# Tuning a nanobody against a dodecin family protein

The nanobody covers a patch of its target, a dodecin family protein, where an exposed β-strand runs beside a helix. The surface mixes aromatic and aliphatic side chains with charged ones, and the strand offers backbone groups for hydrogen bonding.

Target sequence: MRGAPTCLSLATMSEHTYRVTEIVGSSHEGIDAAIRNAIQRANTTLHKLDWFEVTQIRGHLKDGEVGHFQVGLKVGFQIDEAD

Starting nanobody: EVQLVESGGGLVQPGGSLRLSCAASGRTSSISAMAWFRQAPGQEREFVAGINGVLGLTLYADSVRGRFTNSRDNSKNTLYLQMNSLRAEDTAVYYCAAEVSNPLRFSLGPGRIDYWGQGTLVTVSS

Predicted starting complex, target first:
Amino acid sequence: MRGAPTCLSLATMSEHTYRVTEIVGSSHEGIDAAIRNAIQRANTTLHKLDWFEVTQIRGHLKDGEVGHFQVGLKVGFQIDEAD
Amino acid sequence: EVQLVESGGGLVQPGGSLRLSCAASGRTSSISAMAWFRQAPGQEREFVAGINGVLGLTLYADSVRGRFTNSRDNSKNTLYLQMNSLRAEDTAVYYCAAEVSNPLRFSLGPGRIDYWGQGTLVTVSS
């Protein structure tokens, strides 16, 4: 099983450079909300995001319950050439 | 391998609605995320809506939020895009996309998509 995009072989892939940075989203509502918060904020202050990957999921506990979620993300931006 | 087949495109008046379908076949158990992209003439493919079932996450492009609804029928391995309140700028070829390589990833650009469908044309004109 090679899930690899062999029809999009290395010879046909774009030769782009990406900046990768790490961000943490948080939310009292859930993991999906924490991710949305992080991506929405990143999208308003940086270049158009190309992808993200979840690296960590943590819960902050209060009184035996989860008070909020923190989700660590790596986010990838295509680095544009100076016009 | 995974095969994606879109259907449901067509001609519609502004303000109208269409529902697109994308049927997945082949090694569908490996699919972690499915999405819709669209491409207008002279433009690059742009993200419209996506679902990553591993993360439990649905995302929409700002231009379609509130008008389009993305959903997935797990029993049929089919992705749907309900498009309401259509506008002329929604005219494009709509592509189904699938990711299998990293279940914790969500691609918002076309460069890391593993599988594409053939596309279905949506034309919104008066």

Residues are numbered sequentially along each chain, without an antibody numbering scheme. Every structure and every effect on binding here is a computer prediction, not a measurement.

At the start, the binder's CDR3 follows the target strand from Leu49 to Val54, pairing backbone to backbone. Its CDR2 lies across the target's helix residues Asp32, Ile35 and Arg36 and the neighboring Phe52. All swaps are in the binder, and each candidate is built on the best design so far and compared with it.

## The helix face and the strand beside it

The first candidate combines Leu59Met in CDR2 with Arg105Phe in CDR3. Leu59 rests on the target's Arg36 and Phe52, and Arg105 on its Trp51. The pair ranks better, and both swaps carry forward. Met59 reaches the target's Ile39, while Phe105 lies against Trp51 and Glu53. The binder's Leu55 also picks up Ile35 and Phe52, though its Leu108 lets go of Leu49. An aromatic ring plausibly suits the flat face of tryptophan, but the swaps share the credit.

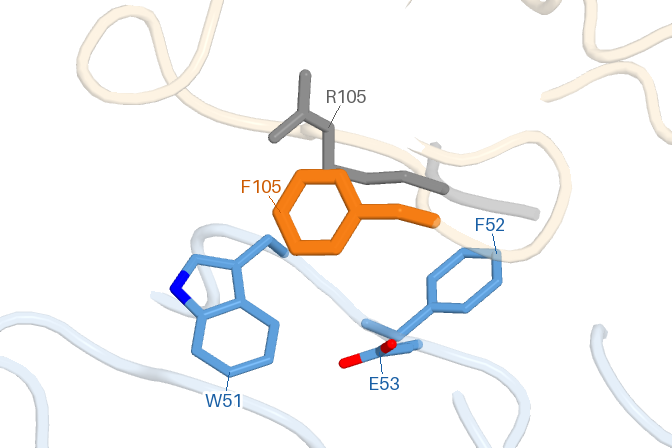
Arg105Phe beside the target's Trp51, Phe52 and Glu53, with the old side chain in gray, the new one in orange and target residues in blue. Each close-up shows one of several predicted models, with close polar atoms joined by dashes; the text goes by what most predictions agree on, which may be fewer bonds.

Next come Leu104Arg and Gly111Leu, both in CDR3. Leu104 pairs its backbone with the target's Val54, and Gly111 just grazes Tyr18 and Asp50. This candidate ranks far worse, with no reliable binding pose. A charge beside Val54 could be unwelcome, or the loop may need the small size and flexibility of glycine at 111.

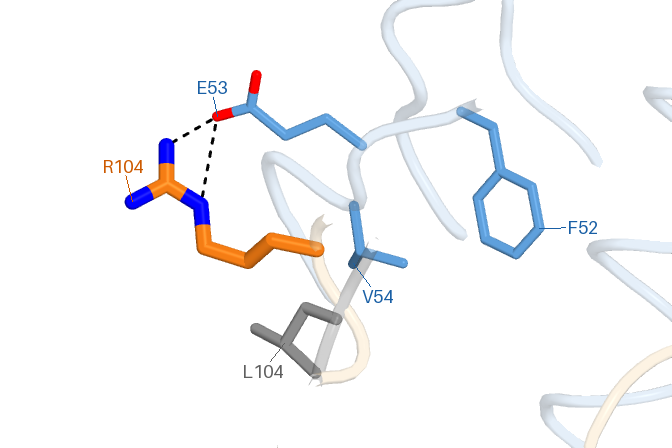
Leu104Arg with the target's Phe52, Glu53 and Val54.

Leu57Gln is paired with Gly111Asp. Leu57 nestles among the target's Asp32, Ile35, Arg36 and Phe52, whereas Gly111 sits at the fringe by Tyr18 and Asp50. The result ranks far worse, and the binder cannot be placed with confidence. Glutamine would bring a polar amide to the greasy Ile35 and Phe52, and aspartate would constrain the loop near the target's acidic Asp50. Either could be responsible.

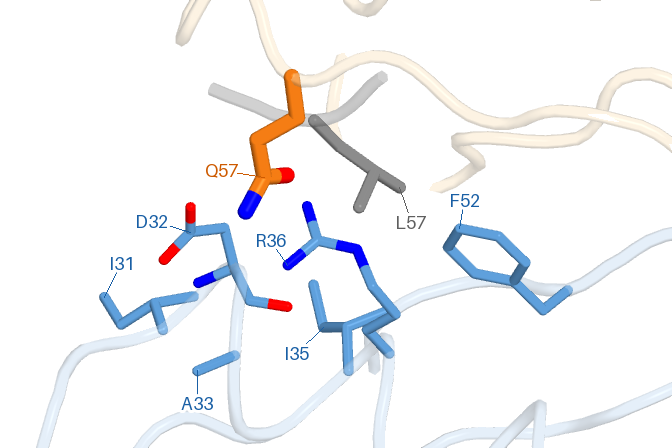
Leu57Gln laid onto the earlier design's pose, with target residues including Asp32, Ile35, Arg36 and Phe52.

## The loops around the rim

Another candidate makes one swap in each CDR: Ala33Thr, Thr58Ile and Asn102Arg. The binder's Ala33 has no steady partner, Thr58 now only brushes the target's Arg36, and Asn102 hydrogen-bonds to its Glu53. Together they rank better, so all three stay.

Thr33 and Arg102 make no lasting contact, and Ile58 still only brushes Arg36. Elsewhere, the binder's Leu108 settles onto Leu49 and Phe52, its Leu55 leaves Ile35 and Phe52, and its Gly109 loses a hydrogen bond to Asp50 while keeping their backbone pairing. The new side chains' contacts don't explain the gain, which may come from how the loops sit.

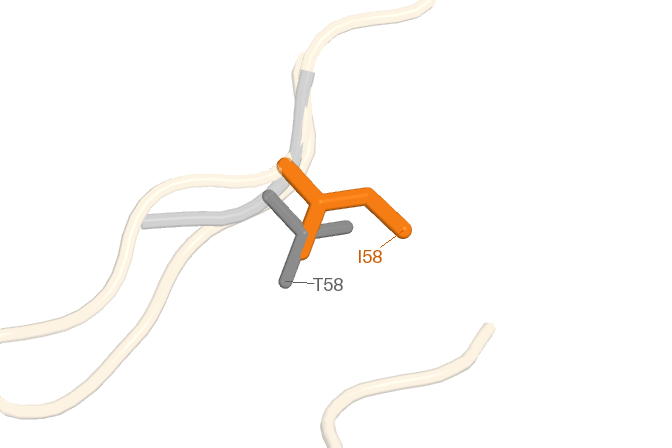
Thr58Ile, with no target residue close enough to be drawn.

Leu104Met and Gly109Leu alter two residues that pair with the target's backbone. Leu104 bonds to Val54 and leans on it, and Gly109 bonds to Asp50. This combination ranks worse. Met104 keeps the leucine's contacts, and Leu109 keeps its bond while adding contact with Leu49 and Asp50. The binder's Ile58 gains a backbone hydrogen bond to Arg36, but its Leu108 stops resting on Asp50. The extra bulk at 109 may disturb that neighbor's fit.

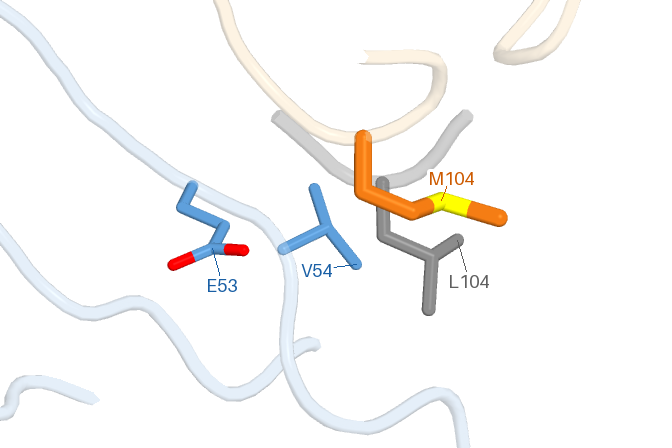
Leu104Met beside the target's Glu53 and Val54.

Gly53Trp puts the largest side chain at a CDR2 position that has no steady target contact. The ranking stays about the same, and the swap is not kept. The binder's Trp53 finds no partner either, so its ring presumably adds nothing to the interface.

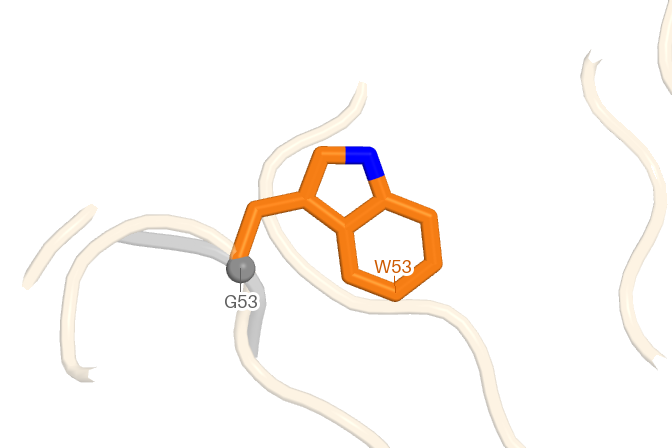
Gly53Trp, with no target residue near enough to appear.

In CDR3, Ser101Asn changes another residue with no regular partner on the target. It ranks about level, so serine stays. Asparagine also remains clear of the target, and one small polar group probably serves as well as another here.

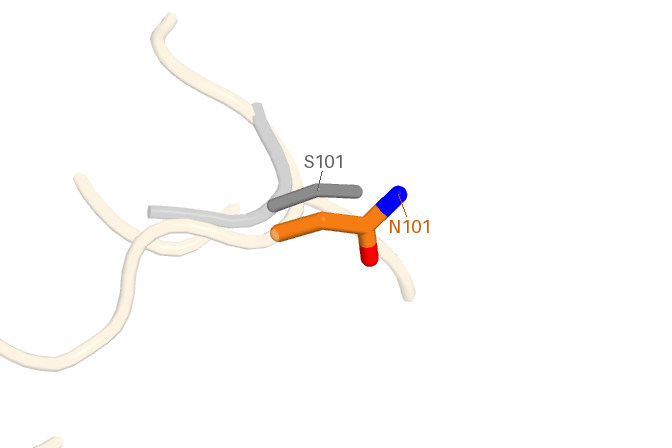
Ser101Asn, shown without target residues because none is close enough.

## CDR2 at Asp32 and CDR3 at Trp51

Gly56Arg, Leu57Val and Phe105Ala arrive together. Gly56 skims the target's Asp32, Leu57 covers Asp32, Ile35 and Phe52, and Phe105 lies on Trp51 and Glu53. The candidate ranks worse. Arg56 still only skims Asp32, Val57 retains just Asp32, and Ala105 just Glu53. The binder's Met59 also loses Arg36, and its Leu108 loses Phe52. The shorter side chains likely leave hydrophobic surface uncovered on both helix and strand.

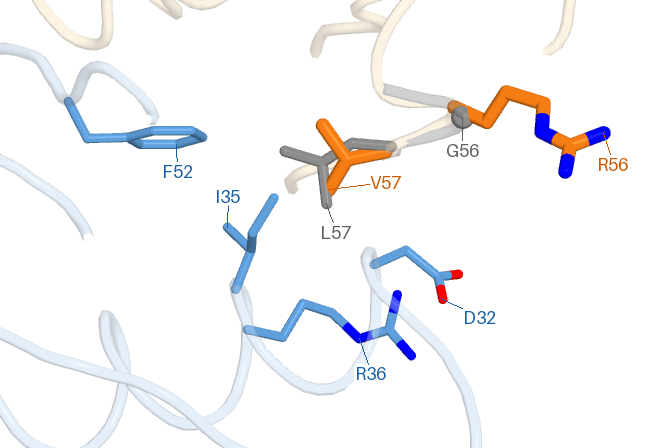
Leu57Val and Gly56Arg with the target's Asp32, Ile35, Arg36 and Phe52.

Gly56Lys, on its own, replaces the glycine that skims the target's Asp32. There is no real change in rank, and glycine is retained. Lys56 hardly meets Asp32, although the binder's Met59 gains contact with Phe52. An opposite charge nearby apparently offers little when no salt bridge forms.

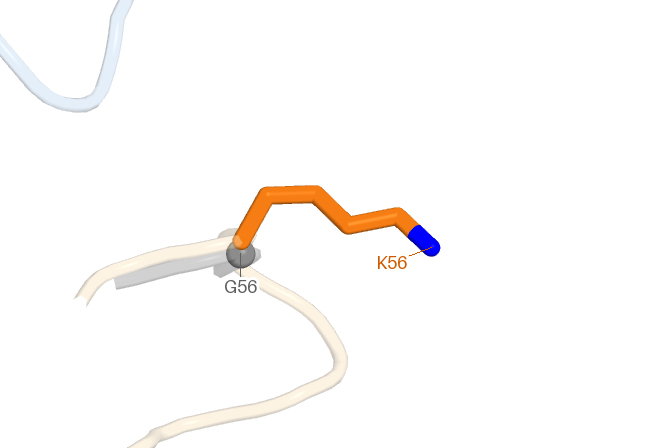
Gly56Lys, with no target residue within drawing range.

Arg112Met changes a CDR3 residue that leans on the target's Trp51. It ranks better and joins the best design so far. Met112 rests on the target's Tyr18 instead. With only one swap, the gain belongs to this position. A flexible, nonpolar side chain probably suits the tyrosine ring, and it avoids the cost of partly burying a charge.

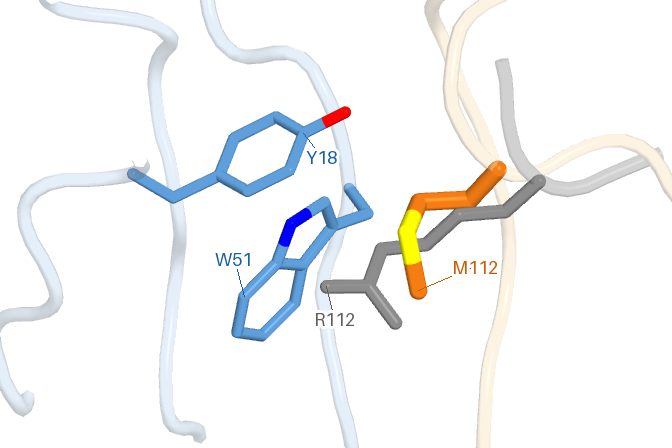
Arg112Met with the target's Tyr18 and Trp51.

Phe105Ile comes with Gly111Asp. Phe105 spans the target's Trp51 and Glu53, and Gly111 now lightly touches His16 and Tyr18. This one ranks far worse. Ile105 holds Glu53 but misses Trp51, while Asp111 only grazes His16, Tyr18 and Gln78. The binder's Leu104 gains contact with Val54, but its Met112 leaves Tyr18. Both aromatic contacts are thus lost, perhaps because isoleucine lacks reach and aspartate reshapes the loop.

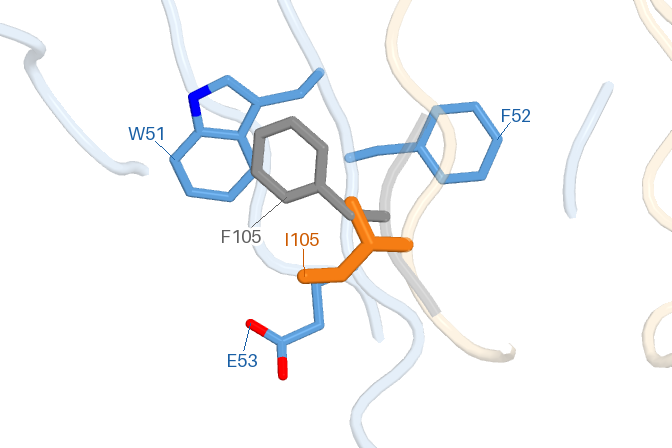
Phe105Ile beside the target's Trp51, Phe52 and Glu53.

## Around Phe52 and Asp50

The next candidate carries Phe105Val, Phe106Tyr and Gly111Ser. Phe105 covers the target's Trp51 and Glu53, Phe106 both rests on Phe52 and pairs with its backbone, and Gly111 brushes His16 and Tyr18. It ranks far worse, and no convincing pose emerges. Losing a ring, adding a hydroxyl and restricting the backbone could each hurt. Notably, every candidate that replaces Gly111 has fallen steeply, though always with other swaps present.

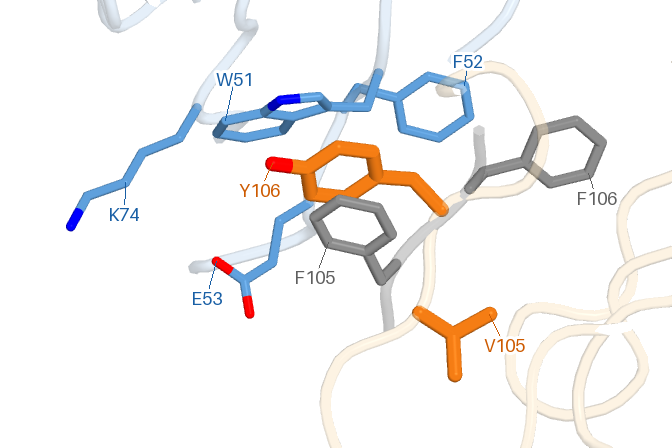
Phe106Tyr and Phe105Val laid onto the earlier design's pose, with the target's Trp51, Phe52, Glu53 and Lys74.

Leu55Lys and Phe106Val affect both contacting loops. Leu55 sits on the target's Val54, and Phe106 on its Phe52. The pair ranks far worse. Lys55 has no steady contact, while Val106 keeps both the backbone bond and contact with Phe52. The binder's Met59 moves from Ile39 to Ile35 and Phe52, its Leu57 loses Asp32, and its Leu108 loses Leu49. Its Arg65 also approaches the like-charged Arg36. Reduced hydrophobic cover and charge repulsion may both contribute.

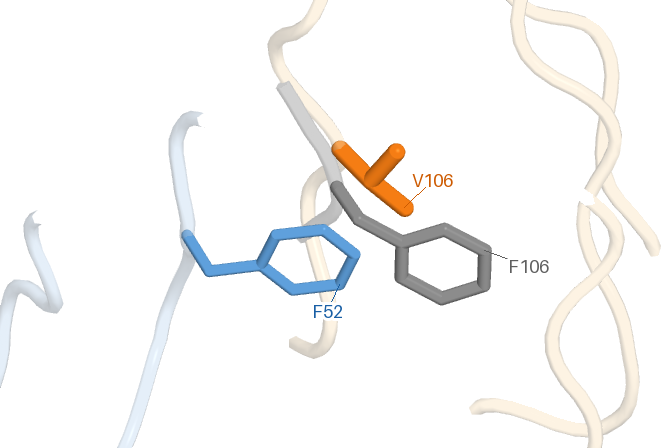
Phe106Val against the target's Phe52.

Leu108Asp and Gly109Tyr change neighbors that each pair with the backbone of the target's Asp50. Leu108 also covers Leu49, Asp50 and Phe52. Here the candidate ranks far worse, with no dependable pose. Aspartate would put a negative charge on a hydrophobic patch beside another aspartate, and tyrosine may be too bulky for this stretch of loop.

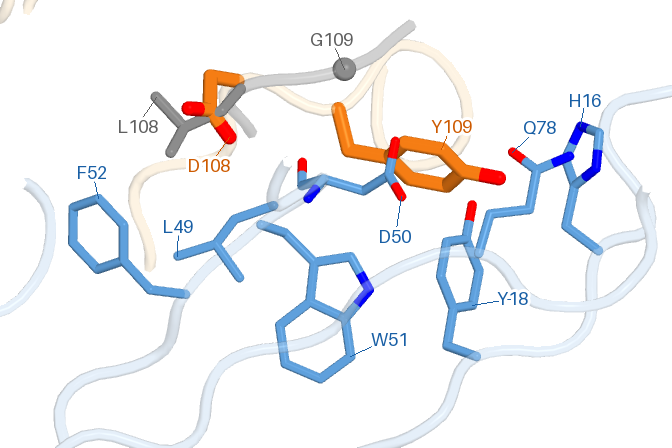
Leu108Asp and Gly109Tyr laid onto the earlier design's pose, with target residues including Leu49, Asp50, Trp51 and Phe52.

Phe106Ser is combined with Ser107Leu. Phe106 holds the target's Phe52 through ring and backbone, while Ser107 makes only glancing contact with Asp50 and Trp51. Far worse is how this pair ranks, and the binder's position is left uncertain. Serine cannot replace the ring's hydrophobic surface, and leucine might crowd the paired strands, but the two effects can't be separated.

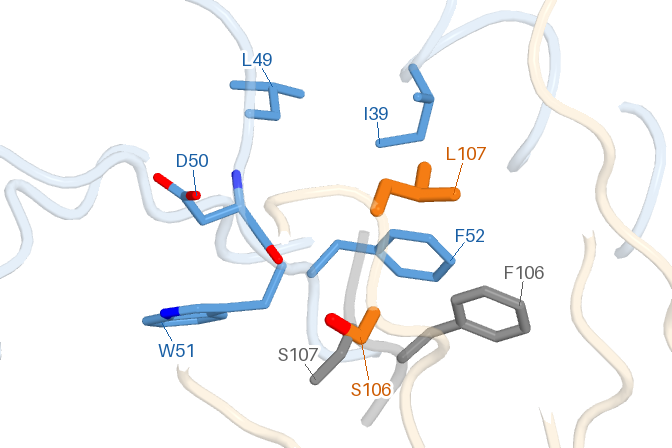
Phe106Ser and Ser107Leu laid onto the earlier design's pose, with the target's Ile39, Leu49, Asp50, Trp51 and Phe52.

## The Trp51 and Glu53 face

Phe105Leu alone replaces the ring lying on the target's Trp51 and Glu53. It ranks worse. Leu105 touches the same residues, so the contacts alone don't explain the drop. A flat ring probably fits the tryptophan more closely than a branched chain does.

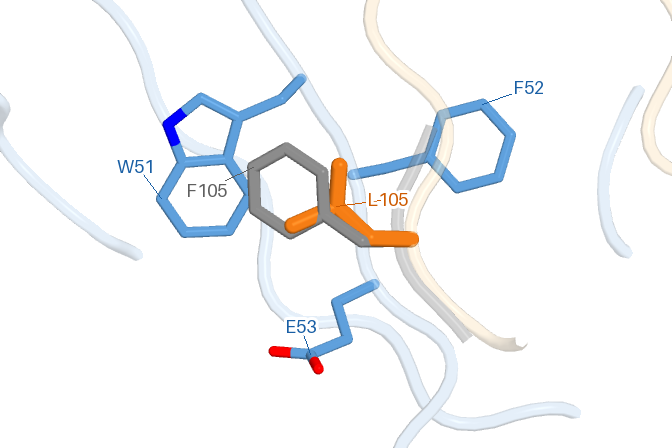
Phe105Leu with the target's Trp51, Phe52 and Glu53.

Gly56Arg, Phe105Val and Leu108Tyr make up the next candidate. Gly56 skims the target's Asp32, Phe105 covers Trp51 and Glu53, and Leu108 lies across Leu49, Asp50 and Phe52. The trio ranks far worse. Arg56 merely grazes Asp32 and Arg36, Val105 misses Trp51, and Tyr108 keeps its backbone bond but gives up Leu49. The binder's Met112 loses Tyr18, though its Gly109 gains a hydrogen bond to Asp50. That bond seems unable to offset the lost hydrophobic contacts.

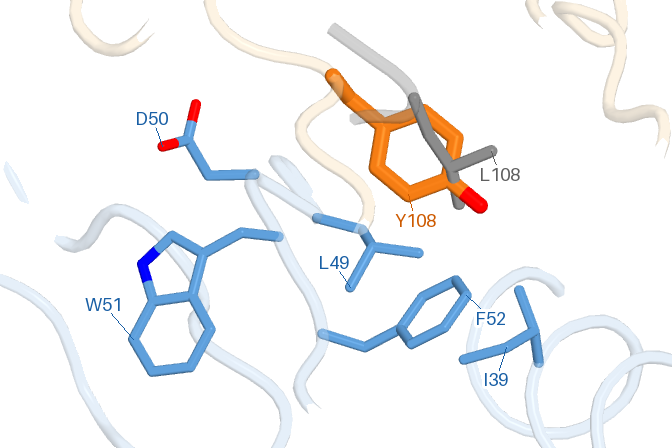
Leu108Tyr with the target's Ile39, Leu49, Asp50, Trp51 and Phe52.

Phe105Tyr adds a hydroxyl to the ring that covers the target's Trp51 and Glu53. This candidate ranks worse. Tyr105 keeps both contacts and the binder's Leu104 gains Val54, but its Met112 comes off Tyr18. The hydroxyl may be awkward to accommodate, nudging the loop, so being aromatic appears insufficient.

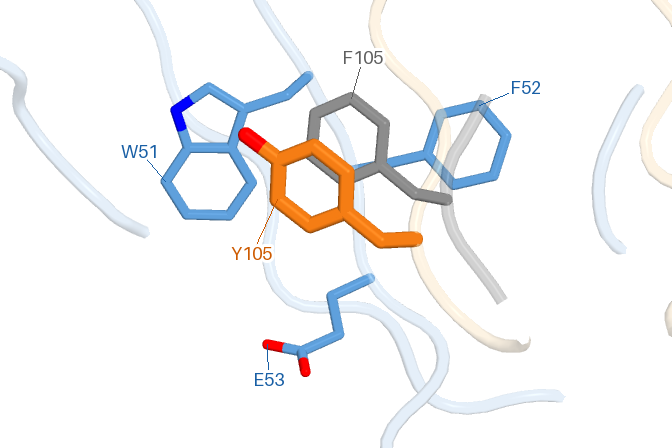
Phe105Tyr next to the target's Trp51, Phe52 and Glu53.

Phe105Ser exchanges that same ring over the target's Trp51 and Glu53 for a small polar group. The design ranks worse. The pose shifts, and Ser105 hydrogen-bonds to the backbone of the target's Phe52. The binder's Met59 gains Phe52, while its Met112 loses Tyr18. The new bond apparently cannot compensate for uncovering Trp51.

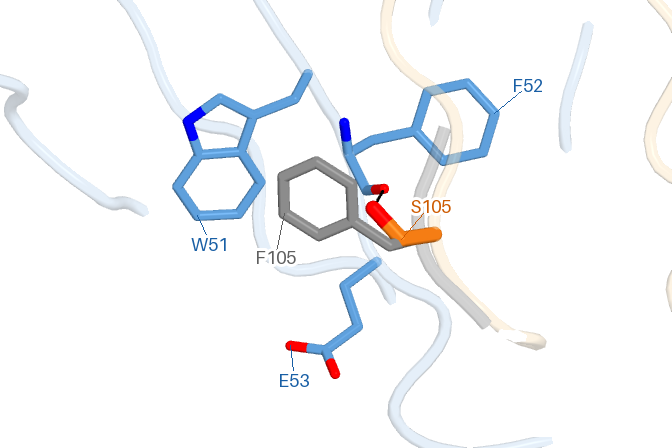
Phe105Ser with the target's Trp51, Phe52 and Glu53.

## The whole interface

The overall best is the design reached with Arg112Met, which also carries Ala33Thr, Thr58Ile, Leu59Met, Asn102Arg and Arg105Phe. It ranks far better than the start, although its predicted interface is only moderately confident and leaves the framework's Glu44 near the target's like-charged Glu81.

Final nanobody: EVQLVESGGGLVQPGGSLRLSCAASGRTSSISTMAWFRQAPGQEREFVAGINGVLGLIMYADSVRGRFTNSRDNSKNTLYLQMNSLRAEDTAVYYCAAEVSRPLFFSLGPGMIDYWGQGTLVTVSS

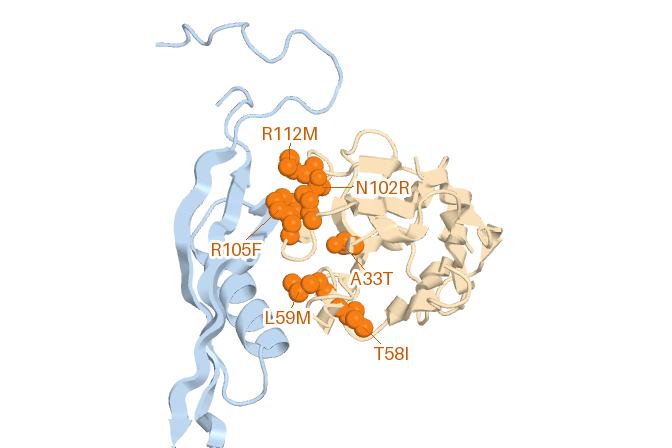
The final complex, with the target in pale blue, the binder in pale orange and side chains that differ from the start as orange spheres.

The predictions favor a CDR3 that pairs with the target's strand, through binder Leu104 to Val54, Phe106 to Phe52, and Leu108 and Gly109 to Asp50, with nonpolar side chains covering the surface around it. Single swaps give the clearest preferences: phenylalanine at 105 over the target's Trp51, ahead of leucine, tyrosine or serine, and methionine over arginine at 112, beside Tyr18.

Combined swaps suggest, less firmly, keeping phenylalanine at 106 against Phe52 and leucine at 108 against Leu49 and Phe52. In CDR2, the favored design places Leu55 on the target's Val54, Leu57 among Asp32, Ile35, Arg36 and Phe52, and Met59 on Ile39.

The swaps tried at binder positions 53, 56 and 101 offer no predicted gain. What the predictions argue against is shortening the hydrophobic side chains at the interface, putting charged or polar groups in their place, or replacing the CDR3 glycines at 109 and 111, though neither glycine is tested alone.